# Varying a nanobody against stage III sporulation protein AH

The target is stage III sporulation protein AH from Syntrophaceticus schinkii.

Target sequence: MLKEIAGNPASSVETRDHAQQQLMKITERTAREVELEKLVVAQGFKDAVVLIQDQSATVIIQGTSLSGSEAEKIKDVVGRVALLEPGSIYVIPKP

Starting nanobody, numbered sequentially along the chain: EVQLVESGGGLVQPGGSLRLSCAASGRTDSISIVGWFRQAPGKGRELVASIFRKSGSPYYPDSVEGRFTISRDNAKRMVYLQMNSLRAEDTAVYYCAARVILSPTRSALYWGQGTQVTVSS

A model of the two together, with the target as the first chain:
Amino acid sequence: MLKEIAGNPASSVETRDHAQQQLMKITERTAREVELEKLVVAQGFKDAVVLIQDQSATVIIQGTSLSGSEAEKIKDVVGRVALLEPGSIYVIPKP
Amino acid sequence: EVQLVESGGGLVQPGGSLRLSCAASGRTDSISIVGWFRQAPGKGRELVASIFRKSGSPYYPDSVEGRFTISRDNAKRMVYLQMNSLRAEDTAVYYCAARVILSPTRSALYWGQGTQVTVSS
Repeated sequence: MLKEIAGNPASSVETRDHAQQQLMKITERTAREVELEKLVVAQGFKDAVVLIQDQSATVIIQGTSLSGSEAEKIKDVVGRVALLEPGSIYVIPKP
Repeated sequence: EVQLVESGGGLVQPGGSLRLSCAASGRTDSISIVGWFRQAPGKGRELVASIFRKSGSPYYPDSVEGRFTISRDNAKRMVYLQMNSLRAEDTAVYYCAARVILSPTRSALYWGQGTQVTVSS
């Protein structure tokens, strides 16, 4: 993810330096990701991890399956907060 | 490809109102969602409202629900933030941001330069 960008020598120096700074901040989870995790859990899910990137987001939900309407609700709230299209939001159930 | 310019910030007393405007130029037909963010000194940017360009469907976090209203006028390429019942904690630089669809598989987020809102007695 960010580590692959930071370590890729084909990246520009500016892009690589920026990615390395972003990677160092991974340990301090962004306030946006924490806010979204709370909002997702508030919709009735047991636990969630939200990872926001420049053009996409990944939402990992504790569970074995998701209904289509559940996935759409998650994509809607994440998209509205992160300003992302629903097609750029990947919801992954993890048992 | 898209430029965003905020206006309407200023100094206002607690309980007062301000209306912020975000003027978009360039390839504005490719904008999918517009948001207003604010950043107080020493804090990160916080979303305060967003609106889908086509549907006009808005979103607000609890901290501003009932006090702020986002709207858009697609013909004028404008997005507005009406802020009522302002409090000292609303003091921040307010930024307009837009997600622009560049291709079927690529998008980018564009930011304005910001407008200062100060709520002070």

Every structure and effect on binding described here is a computed prediction, and none has been measured.

## F52D/S57G

What happens when two CDR2 residues facing the same arginine change together? The binder's Phe52 rests against the target's Arg80, while Ser57 hydrogen-bonds to it through both backbone and side chain.

Predicted binding is sharply reduced, and the variant has no reliable placement on the target. Aspartate could in principle pair with arginine, but the lost ring and hydroxyl may matter more.

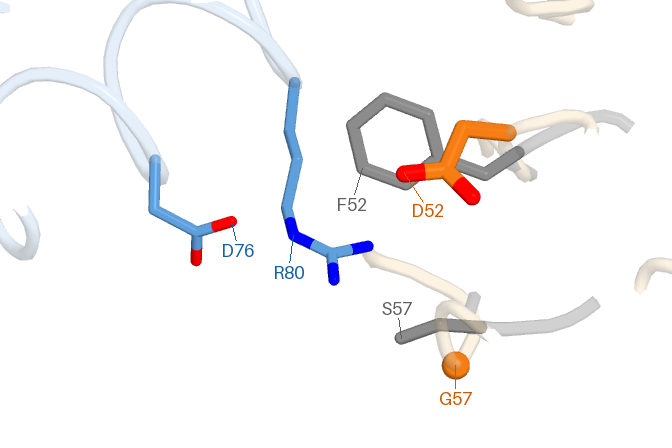
F52D/S57G near the target's Asp76 and Arg80, with old side chains in gray, new ones in orange and target residues in blue. Here and below, any dashes link polar atoms that lie close in one sampled model; the text counts only contacts that most of the models share.

## I33W

How does tryptophan do in CDR1, where Ile33 touches the target's Leu83?

The variant ranks far below the starting design, and its binding mode is uncertain. The large, rigid indole may not fit the space that isoleucine fills.

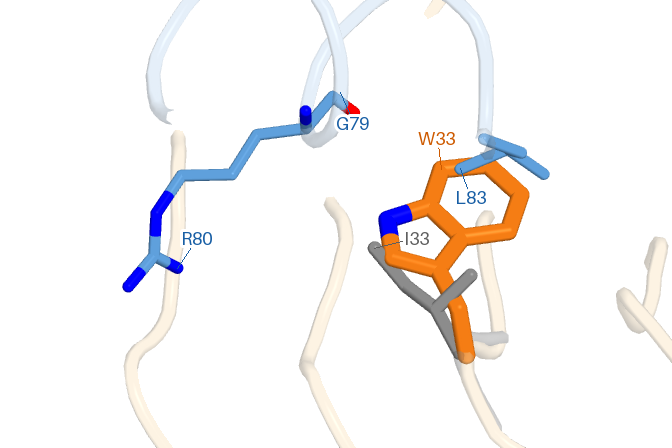
I33W beside the target's Gly79, Arg80 and Leu83.

## S32A/R53W

What comes of replacing two polar residues with hydrophobic ones? In CDR1, Ser32 touches and hydrogen-bonds to the target's Glu85. In CDR2, Arg53 makes no lasting contact.

Predicted binding is greatly improved, and this becomes the running best. Neither new residue holds a steady contact with the target, though the binder's Ile33 now reaches Arg80. The loops may settle differently, but the contacts do little to explain the gain, and neither replacement can be credited alone.

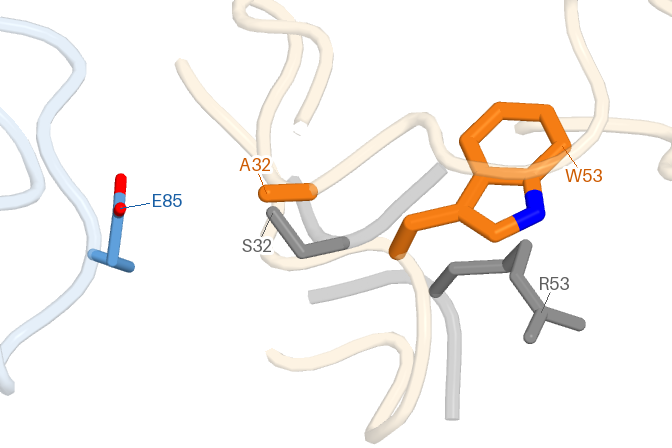
S32A/R53W with the target's Glu85.

## S57N/R99E

What does a charge reversal in CDR3 do alongside an asparagine in CDR2? Arg99 hydrogen-bonds to the backbone of the target's Asp54 and Leu83 and lies against Leu83, while Ser57 bonds to Arg80.

This variant ranks far lower than the running best, with no dependable pose. Glutamate cannot donate hydrogen bonds to backbone carbonyls as arginine can, which is a plausible cause, although Asn57 may contribute.

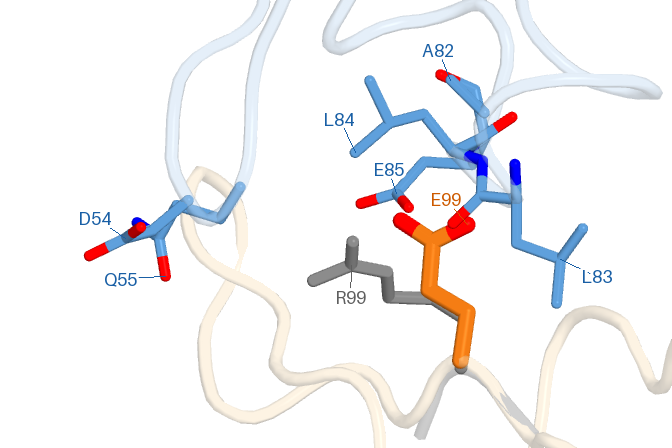
R99E near the target's Asp54, Gln55 and Leu83.

## S50M/R99W

Can larger, less polar residues stand in for two that bond to the target's backbone? Ser50 in CDR2 bonds to Arg80, and Arg99 to Asp54 and Leu83.

Predicted binding is strongly reduced, and the complex is poorly defined. Methionine lacks serine's hydroxyl and tryptophan has only one side-chain donor, so either could disrupt these bonds.

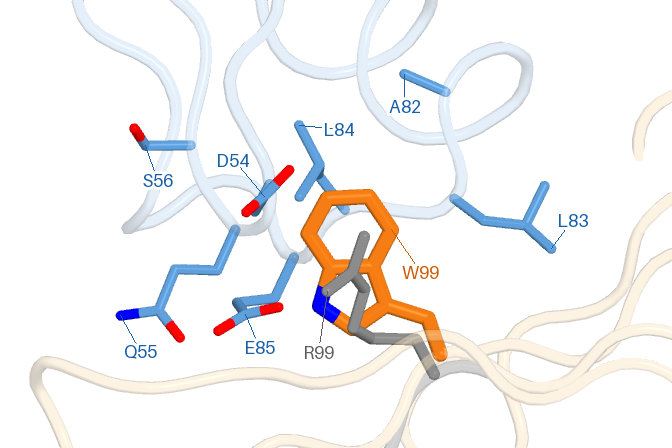
R99W among the target's Asp54, Gln55 and Leu83.

## F52P/I101V

What if two hydrophobic side chains shrink? In the running best, Phe52 covers the target's Gly79, Arg80 and Pro86, and Ile101 in CDR3 touches Glu85.

The pair ranks much lower and finds no convincing position on the target. Proline removes the aromatic surface and constrains the backbone, probably a bigger disturbance than trimming isoleucine to valine.

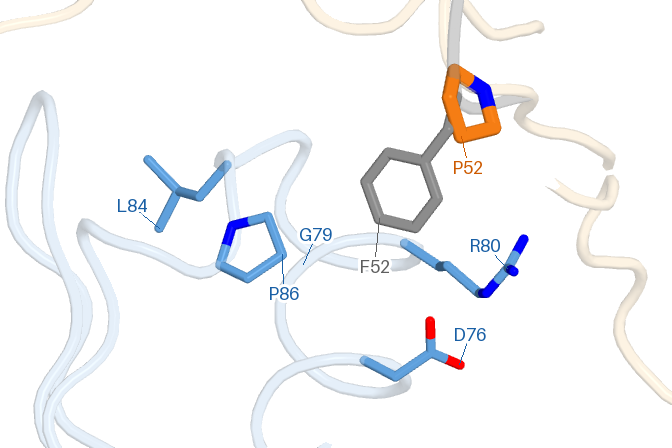
F52P near the target's Gly79, Arg80 and Pro86.

## Y59D

How does an acid fare in place of CDR2's Tyr59, which leans on the target's Arg80 and Val81?

Predicted binding is heavily reduced, leaving the pose in doubt. The ring probably covers valine and the hydrocarbon stretch of arginine in a way that a short, charged side chain cannot.

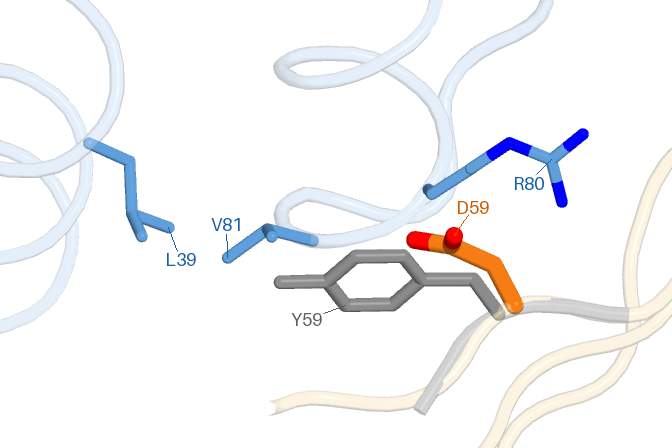
Y59D with the target's Leu39, Arg80 and Val81.

## F52V

Is valine enough where the binder's Phe52 meets the target's Gly79, Arg80 and Pro86?

The variant ranks far lower, with no trustworthy arrangement of the two chains. Hydrophobicity alone seems insufficient, and the reach and flat face of the ring are probably what count.

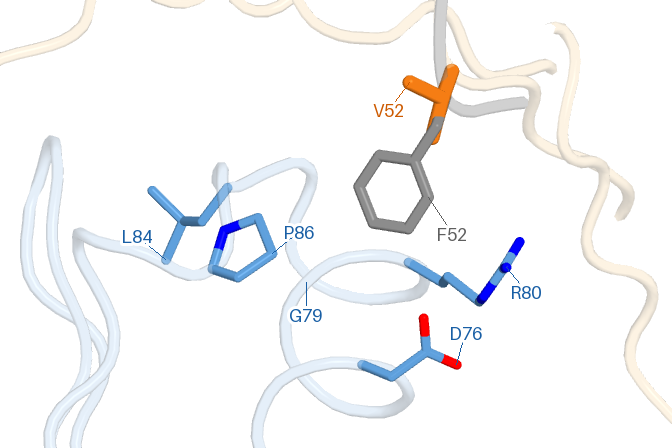
F52V alongside the target's Gly79, Arg80 and Pro86.

## S50K

Can lysine, also a hydrogen-bond donor, take over Ser50's bond to the backbone of the target's Arg80?

Predicted binding is greatly reduced, and no clear pose emerges. Lysine, like the methionine tried earlier, is much longer than serine, which suggests a site with little spare room.

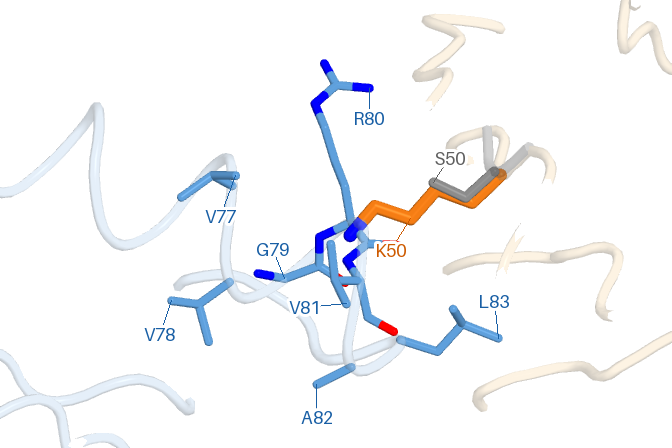
S50K by the target's Gly79, Arg80 and Val81.

## Y59E/S107H

What about a longer acid at position 59, paired with a histidine in CDR3? Tyr59 contacts the target's Arg80 and Val81, and Ser107 uses its backbone to bond to Gln55.

The result ranks well below the running best, by a large margin, and the docking is uncertain. As with aspartate, losing the tyrosine ring may be enough, so little can be concluded about His107.

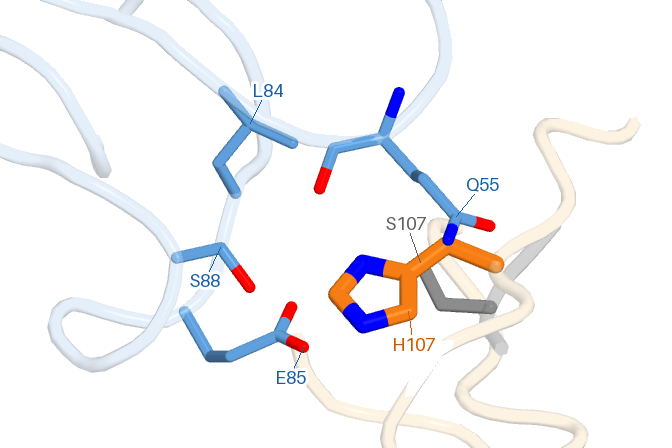
S107H near the target's Gln55, Leu84 and Glu85.

## R99M

Can methionine, long and flexible but uncharged, replace Arg99, which touches the target's Leu83 and bonds to the backbone there and at Asp54?

Predicted binding is sharply reduced, with no settled pose. Methionine could offer hydrophobic contact but has no side-chain donors, pointing to the hydrogen bonds as arginine's main contribution.

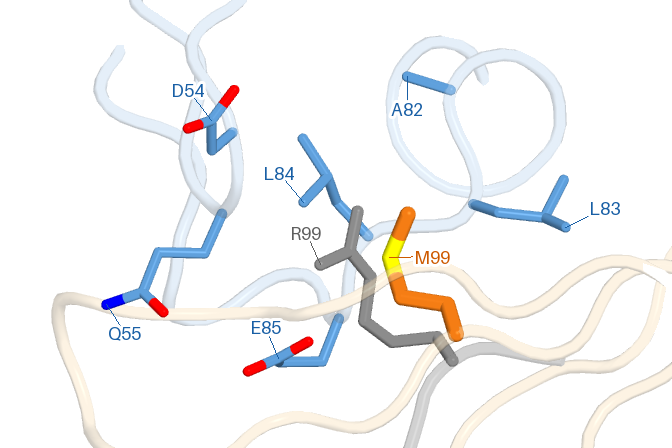
R99M with the target's Asp54, Gln55 and Leu83.

## R99L

Does a branched hydrophobic residue suit the spot where Arg99 lies against the target's Leu83 and bonds to its backbone and that of Asp54?

Leucine ranks far lower, and its complex is unreliable. Any contact between the two leucines apparently cannot make up for the missing polar head.

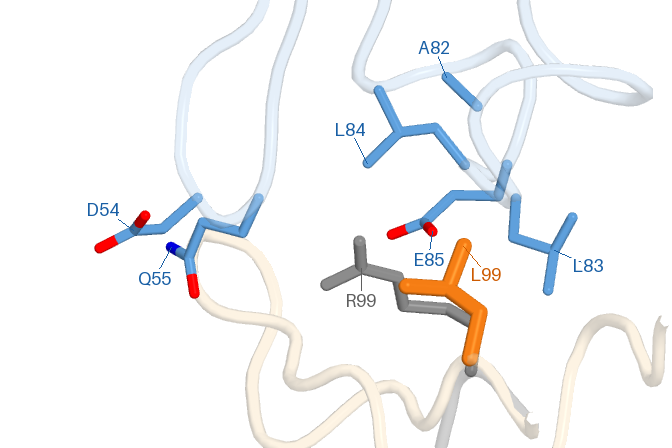
R99L beside the target's Asp54, Gln55 and Leu83.

## I101R

What happens when Ile101, which touches the target's Glu85, becomes arginine?

Predicted binding is improved, and the replacement joins S32A/R53W in the running best. Arg101 forms a salt bridge with Glu85, likely a better match for an acid than isoleucine is. Elsewhere, the binder's Ala32 now touches Glu85, and the backbone of framework residue Arg45 bonds to the target's Arg32.

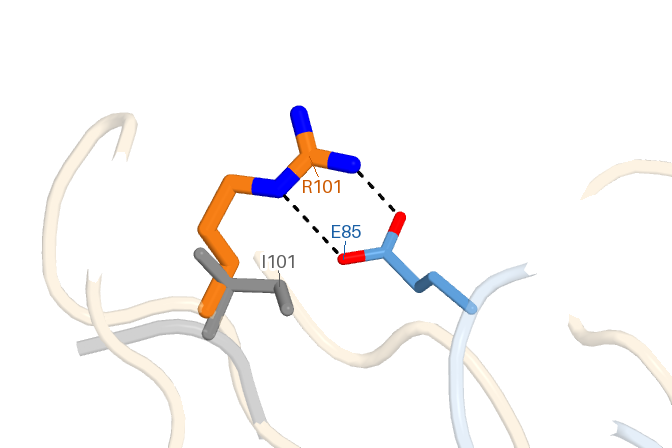
I101R next to the target's Glu85.

## R99S

Will a small polar residue serve at position 99? In the running best, Arg99 still bonds to the backbone of the target's Asp54 and Leu83.

The variant ranks far lower and has no secure placement. Serine can donate a hydrogen bond but is probably too short to span both sites. Every replacement tried here gives up arginine's combination of reach, positive charge and multiple donors.

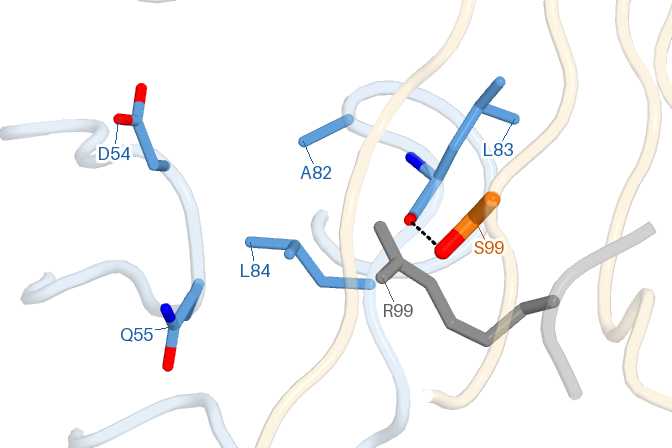
R99S near the target's Asp54, Gln55 and Leu83.

## I33F/F52Q

What if CDR1 gains a ring while CDR2 loses one? Ile33 contacts the target's Leu83, and Phe52 contacts Arg80 and Pro86.

Predicted binding is reduced, though less severely than with the earlier replacements at these positions. Phe33 spreads across the target's Gly79, Leu83, Leu84 and Glu85, but Gln52 has no lasting contact. The binder's Tyr59 gains a bond to Glu35 and Arg99 again touches Leu83, while Arg45 and Thr105 lose their backbone bonds to the target's Arg32 and Gln55. Phe33 may partly offset the missing ring, but it is never tried alone.

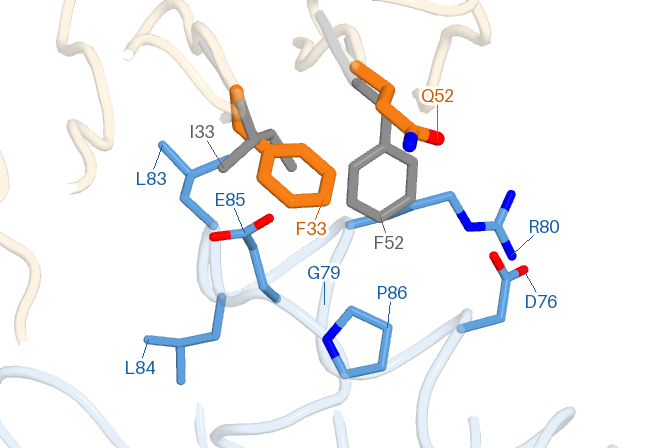
I33F/F52Q with the target's Gly79, Arg80, Leu83, Glu85 and Pro86.

## A32E/I33A

How does CDR1 respond to an acid followed by an alanine? The binder's Ala32 touches the target's Glu85, and Ile33 touches Leu83.

This variant ranks much lower, with an undetermined binding mode. Glu32 may repel Glu85, and Ala33 probably leaves a gap beside Leu83. Either could account for the result.

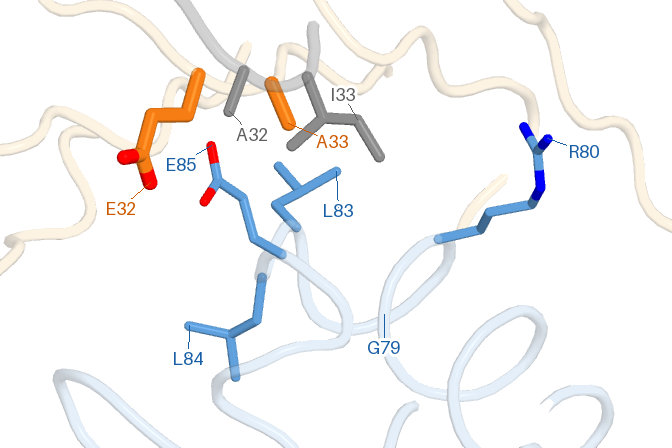
A32E/I33A near the target's Leu83 and Glu85.

## What the target wants from a binder

The best design overall is S32A/R53W/I101R. It ranks far higher than the start, and its interface is predicted with confidence.

Final sequence: EVQLVESGGGLVQPGGSLRLSCAASGRTDSIAIVGWFRQAPGKGRELVASIFWKSGSPYYPDSVEGRFTISRDNAKRMVYLQMNSLRAEDTAVYYCAARVRLSPTRSALYWGQGTQVTVSS

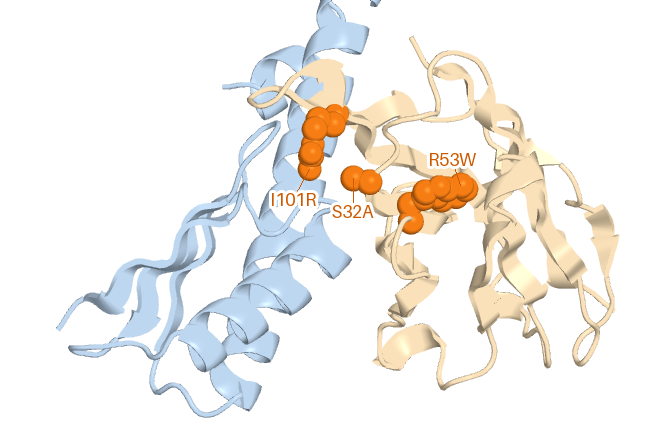
The final complex, with the target in pale blue, the binder in pale orange and side chains that differ from the start as orange spheres.

The predictions favor a binder that wraps the target's stretch from Arg80 to Pro86. Around the helical Arg80 and Val81, they favor aromatic rings at binder positions 52 and 59 and a small hydroxyl side chain at 50. Ser57 and the backbone of Pro58 add bonds to Arg80, although Ser57 is never replaced alone. The target's Leu83 sits among the binder's hydrophobic Ile33, Phe37 and Leu109, and Leu47 meets Val81.

In CDR3, the predictions favor arginine at 99 for the backbone of the target's Asp54 and Leu83, and at 101 for the charge of Glu85. Ala32 and Trp53 are supported only as a pair. At the edges, the binder's Arg45 forms a salt bridge with Glu28, and the backbones of Thr105 and Ser107 bond to Gln55.

The modelled results argue against replacing Arg99, removing either CDR2 ring, or putting a long side chain at 50 or tryptophan at 33. Acids near the target's Arg80 look attractive by charge, but every variant that trades a ring for one ranks far lower.